# A nanobody against a 4-oxalocrotonate tautomerase-like protein

This site posed a mixed chemical problem. A binder had to cover a helix face made largely of small, nonpolar residues, while accommodating an acid on that helix and charges of both signs in the neighbouring loops. The target was a 4-oxalocrotonate tautomerase-like domain-containing protein from Hyphomicrobiales, and the binder was a nanobody (VHH).

Target sequence: MPLLTLSLSAAKDGNRAGKAARILTDLTARHLGKAPEVTAVIVHEHDPARWFIGAEPLAGDVAARASFALDVKVTAGTNTKAEISAYIDAVFAAMGALTGAVRTESYIVVDEVPAPNWGFGGRTQEHRFIAGRRAEPATELTAP

Starting nanobody: EVQLVESGGGLVQAGGSLRLSCVASGITVDKYQLAWYRQPPGNERDWVATIYGRYTFAADSVKGRFTVSRDNAKNTLYLQMNSLEPEDTATYYCWDDKHKIWGQGTLVTVSS

All structures and mutation effects described here came from computational prediction, not from measurement. Residues are numbered sequentially along each chain, not by an antibody scheme.

In the starting model, the nanobody's CDR2 residues R54, Y55 and F57 met the target helix between D89 and A97. Binder Q33, W47 and Y52 lay against the target loop from G100 to T104, and D97 in CDR3 paired with target R65 and R103. Each variant was built on and compared with the template, the best design up to that point.

## Y52Q

Y52Q, in CDR2, was predicted to bind much more weakly than the starting design. The tyrosine had rested against target T104, and with glutamine the complex could not be modelled reliably. A flexible amide was probably a poor substitute for the broad, rigid ring.

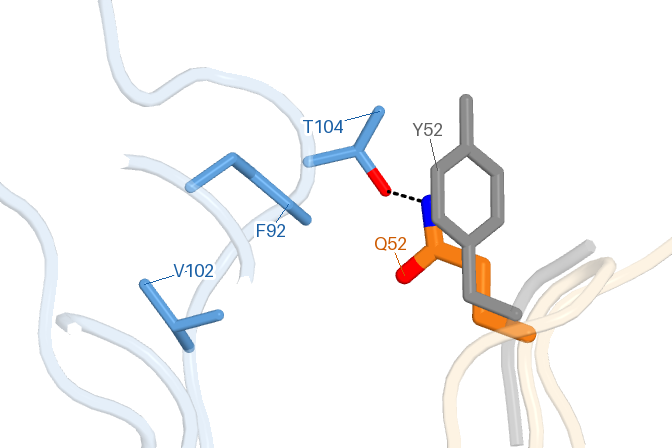
Y52Q beside target F92, V102 and T104, with the old side chain in gray, the new one in orange and target residues in blue. Only one of the repeated predictions is pictured each time, with dashes for its possible hydrogen bonds; the text follows the consensus of the predictions, so the two can differ.

## R54K

Predicted binding was essentially unchanged by R54K, also in CDR2. Arginine had formed a salt bridge with target D89, whereas lysine kept the charge but found no lasting partner. That bridge therefore seemed dispensable in this design. The template kept R54.

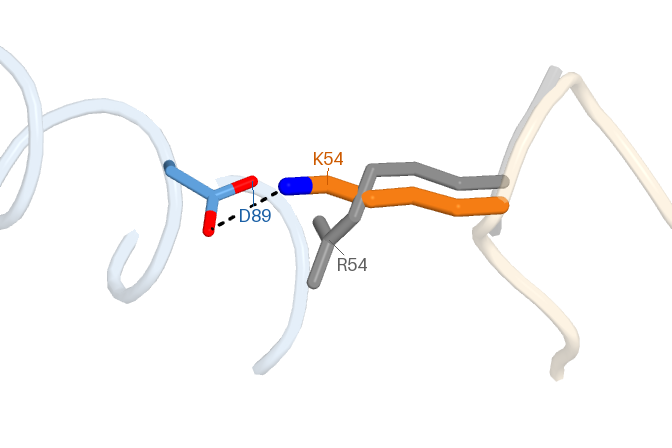
R54K and target D89.

## F57M

The CDR2 mutation F57M was predicted to diminish binding sharply. Phenylalanine had covered target F92, A93, G96, A97 and V102, while the methionine variant had no dependable placement. Glycine and alanines leave a helix surface shallow, which may suit a flat ring better than a flexible chain, even a hydrophobic one.

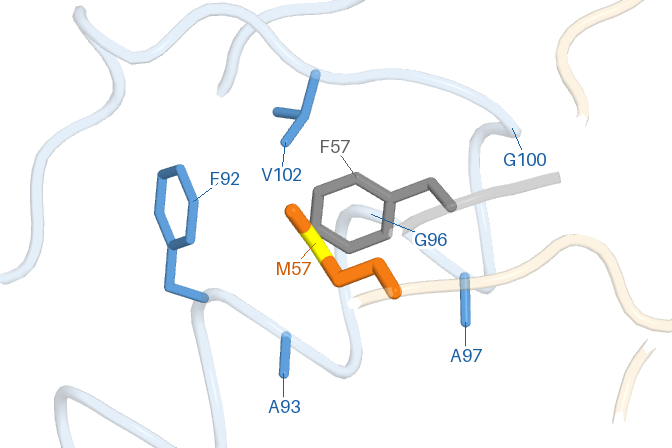
F57M with target F92, A93, G96, A97, G100 and V102.

## F57W

With F57W, the nanobody was predicted to bind more tightly. Tryptophan covered the same patch as phenylalanine and added a hydrogen bond to the backbone of target A93. Elsewhere, binder Q33 gained a hydrogen bond to target T104, and binder Y37 one to the backbone of target A63. The indole likely suited this patch by combining a wide aromatic face with an NH donor. This variant became the template.

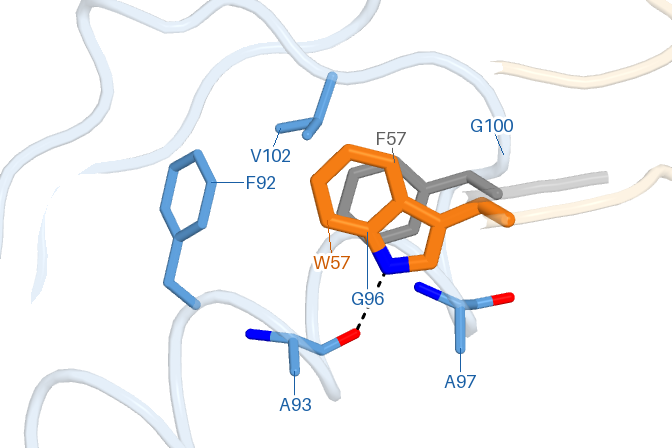
F57W with target F92, A93, G96, A97, G100 and V102.

## Y55V and D97L

Combining Y55V in CDR2 with D97L in CDR3 was predicted to weaken binding greatly. Y55 had hydrogen-bonded to target D89 and lain against F92 and A93, of which the short valine reached only A93. Leucine gave up the aspartate's salt bridge to target R65 and settled against target A64 and A101. Both mutations removed polar interactions, and their effects could not be separated.

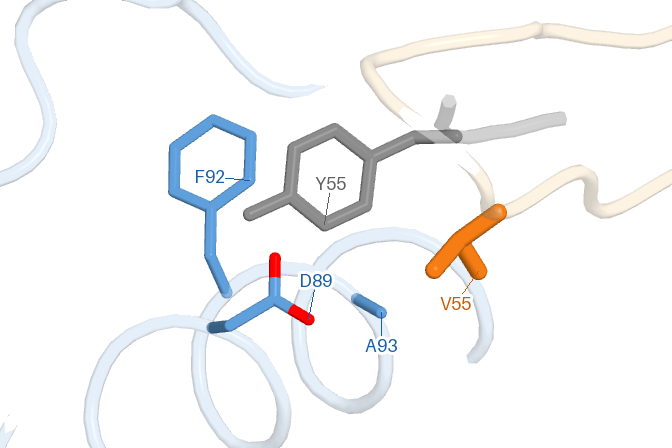
Y55V with target D89, F92 and A93.

## Q33H and D97Y

Q33H in CDR1, together with D97Y, gave a variant predicted to bind far more weakly. Q33 had hydrogen-bonded to target T104 and the backbone of V102, and binder D97 had paired with target R65. No trustworthy arrangement emerged for the variant. Either ring might have been too bulky, or the original polar groups may have been missed.

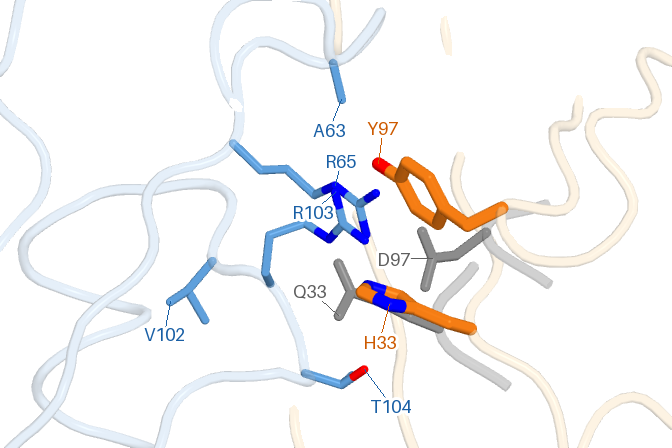
Q33H and D97Y with target A63, R65, V102, R103 and T104.

## Y52E

A steep fall in predicted binding followed Y52E. In this template the tyrosine lay against both F92 and T104 of the target, and with glutamate the binding mode became uncertain. Like glutamine, glutamate lacks the ring, and it would also have brought a charge next to a nonpolar surface.

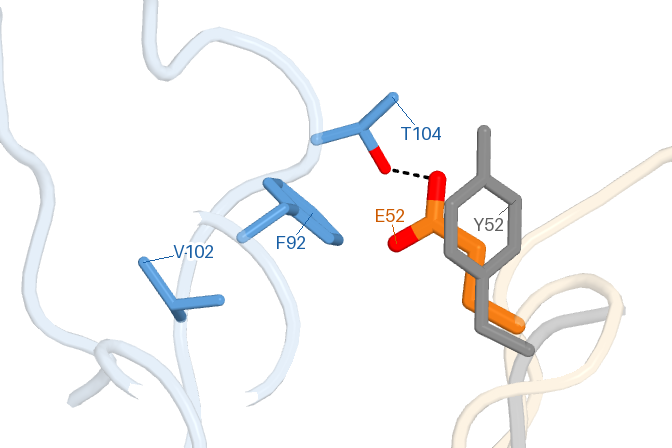
Y52E with target F92, V102 and T104.

## K98T

K98T, in CDR3, was predicted to boost binding. The lysine had made no consistent contact, and threonine only grazed target T104, so direct contacts did not explain the gain.

The surrounding interface did shift. Binder Y52 left target T104 and hydrogen-bonded to D89, while binder R54 and Y55 lost their polar links to that acid. Binder Q33 came against target F92, and W57 hydrogen-bonded to the backbone of target G96. Removing a positive charge near an arginine-bearing surface may have helped the nanobody reseat. The template now carried F57W and K98T.

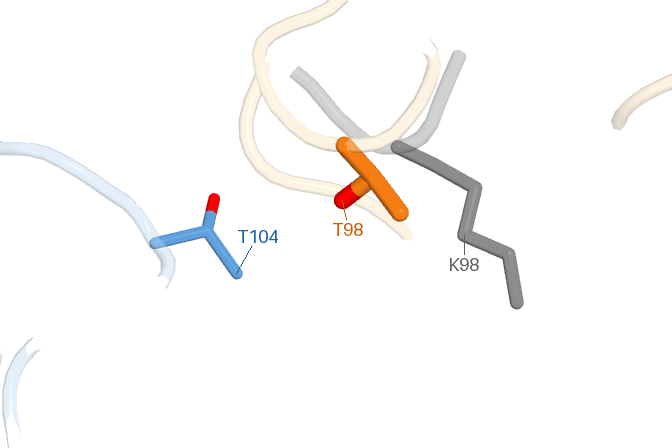
K98T and target T104, with the old binder laid onto the new pose.

## D97N

The D97N variant was predicted to bind much more weakly. The binder's aspartate had formed a salt bridge with target R65 and hydrogen bonds to the side chain and backbone of T104. Asparagine merely brushed target R103, and binder Q33 and Y52 lost their hydrogen bonds to target T104 and D89, respectively. Since asparagine is nearly the same size, the carboxylate itself seemed to matter, despite the nearby negative charge of target E105. This also fitted the earlier variants containing D97L and D97Y.

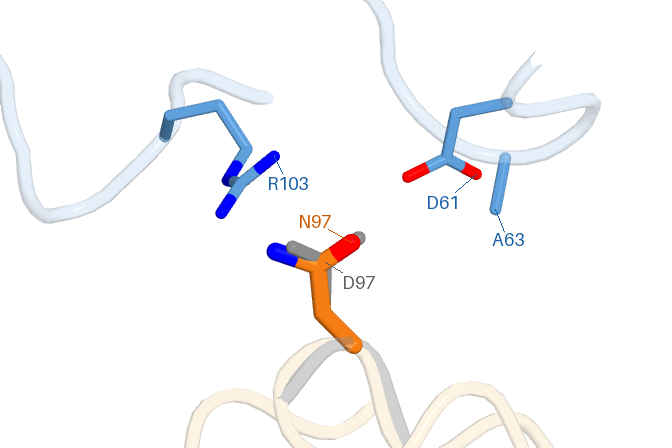
D97N with target D61, A63 and R103, with the old binder laid onto the new pose.

## Y52F

Y52F was predicted to diminish binding severely. Tyrosine had touched target F92 and hydrogen-bonded to D89, and without its hydroxyl the nanobody could not be placed with any certainty. A ring alone was apparently insufficient in this template, perhaps because the hydroxyl anchored it to the acid.

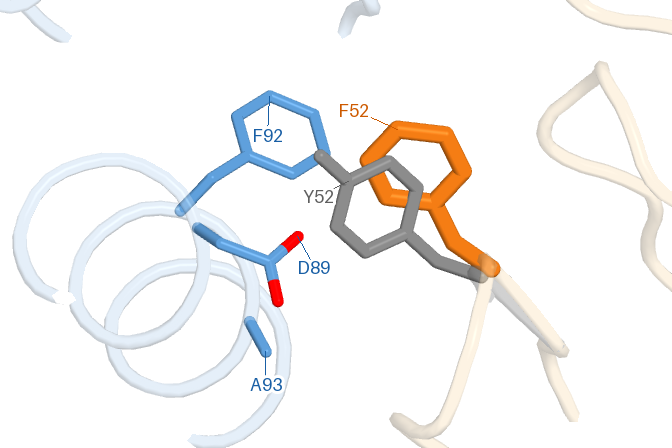
Y52F with target D89, F92 and A93, with the variant laid onto the earlier design's pose.

## Y52Q with W57 and T98 present

On the updated template, Y52Q was again predicted to bind far more weakly. The tyrosine's contacts with target D89 and F92 gave way to an unreliable model. Glutamine can donate hydrogen bonds, but it presumably could not match the reach and flat surface of tyrosine.

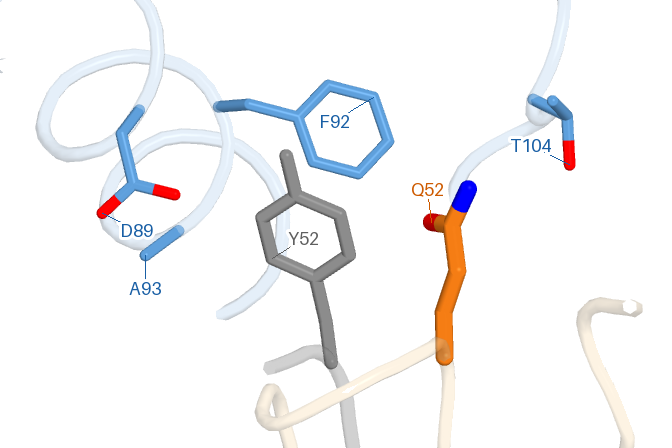
Y52Q with target D89, F92, A93 and T104.

## Y52W and W57S

Pairing Y52W with W57S was predicted to cause a large loss of binding. The new tryptophan lay against target D89, F92 and A93 but lacked tyrosine's hydrogen bond to D89. W57 had covered target A93, G96, A97 and G100 and hydrogen-bonded to the backbones of both glycines, whereas serine only skimmed the patch. Either change could have been responsible.

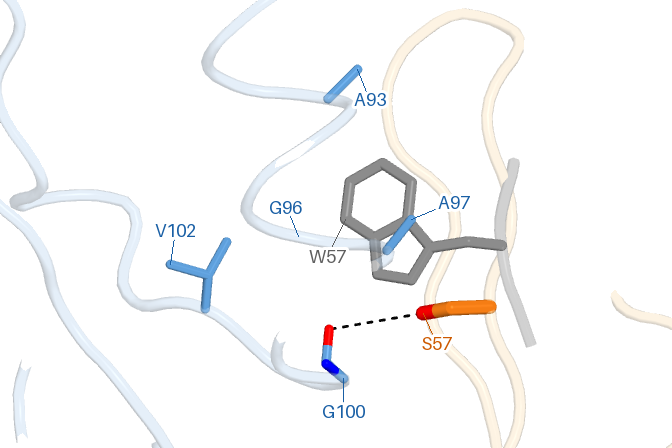
W57S with target A93, G96, A97, G100 and V102.

## Y55K

Y55K was predicted to bind more weakly than the template. Lysine kept the tyrosine's contacts with target D89 and A93 and added a salt bridge to D89. However, binder Y52 lost its hydrogen bond to that acid, W57 lost its packing against target G100, and Y37 lost its bond to the backbone of target A63. The lysine may have competed with Y52 for D89, or supported its neighbours less well than a ring.

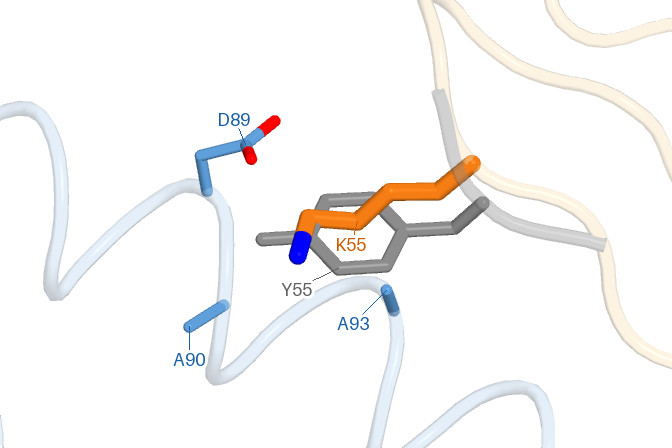
Y55K with target D89, A90 and A93.

## Y52K and Y55K

Together, Y52K and Y55K were predicted to diminish binding drastically. The tyrosines had jointly engaged target D89, F92 and A93, and the lysine pair yielded no credible complex. The loss was greater than with Y55K alone, suggesting a further cost from replacing Y52. Positive charge near D89 did not appear to make up for the rings.

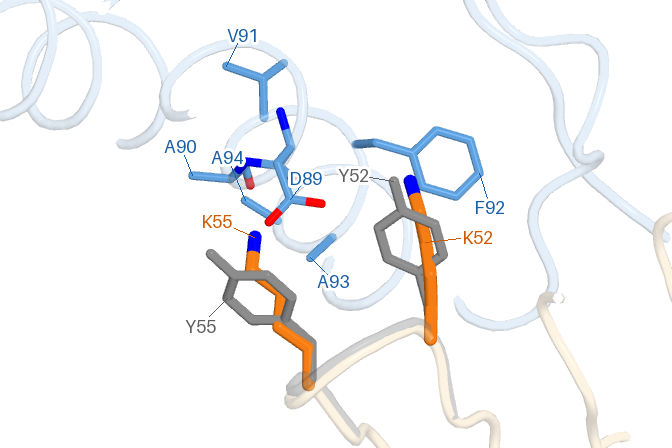
Y52K and Y55K with the target stretch from D89 to A94, with the variant laid onto the earlier design's pose.

## K31G and W95Q

K31G in CDR1 and W95Q in CDR3 were together predicted to boost binding. Neither lysine nor glycine at binder position 31 had a persistent contact. W95 had lain against target A63 and R65, while glutamine only lightly met R65. Binder D97 traded packing on target R65 for packing on T104 but kept its salt bridge. Binder W102 gained contact with target V62, and binder K100 was no longer close to the like charge of target R65. Less bulk or less positive charge may have eased the fit, but neither mutation was tested alone. Both were kept.

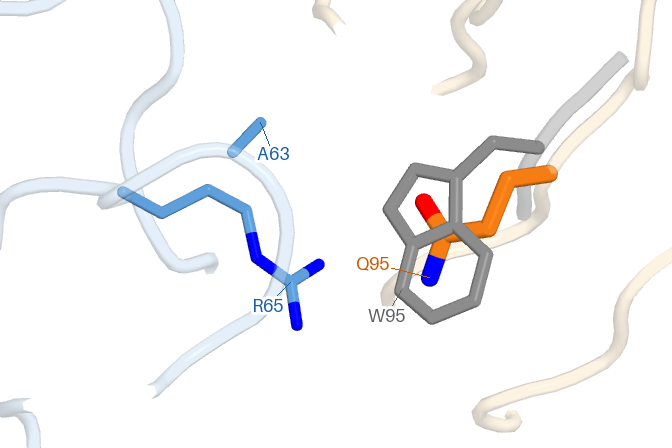
W95Q with target A63 and R65.

## What the predictions favor at this site

The best design carried K31G, F57W, W95Q and K98T. It was predicted to bind much more tightly than the starting nanobody, and its interface was modelled with confidence.

Final nanobody: EVQLVESGGGLVQAGGSLRLSCVASGITVDGYQLAWYRQPPGNERDWVATIYGRYTWAADSVKGRFTVSRDNAKNTLYLQMNSLEPEDTATYYCQDDTHKIWGQGTLVTVSS

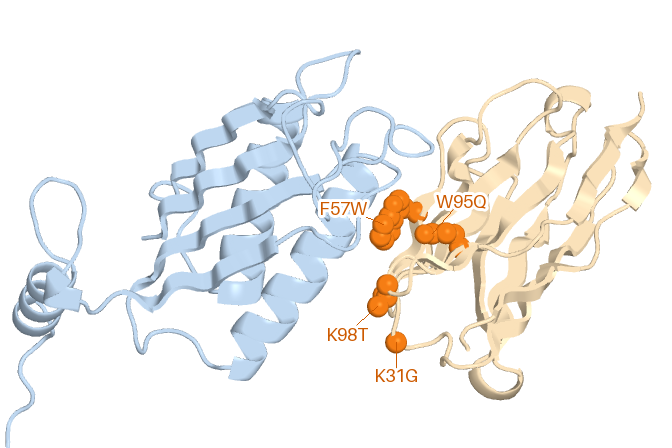
The final complex, with the target in pale blue, the binder in pale orange and side chains that differ from the start as orange spheres.

On the target helix, the predictions favored aromatic side chains that could also donate hydrogen bonds. Binder position 57 did best as tryptophan, spread over target A93, G96 and A97 and bonded to exposed backbone. Position 52 favored tyrosine, with its ring on target F92 and its hydroxyl at D89. Tyrosine was also preferred at position 55, beside target A93.

At the loops, the predictions favored aspartate at binder position 97, bridging to target R65 and hydrogen-bonding to T104. Binder Q33 added hydrogen bonds to target V102 and T104, though it was never changed alone. Framework residues Y37, R45, W47 and W102 covered target V62, A63, G100 and A101. At the margins, threonine was favored over lysine at binder position 98, and G31 with Q95 was favored as a pair.

The changes to avoid, by these predictions, were replacing Y52, exchanging the rings at 55 or 57 for flexible chains, and neutralizing the binder's D97. Salt bridges to target D89 were a poor guide: losing one made little difference, and gaining one did not offset the loss of a tyrosine.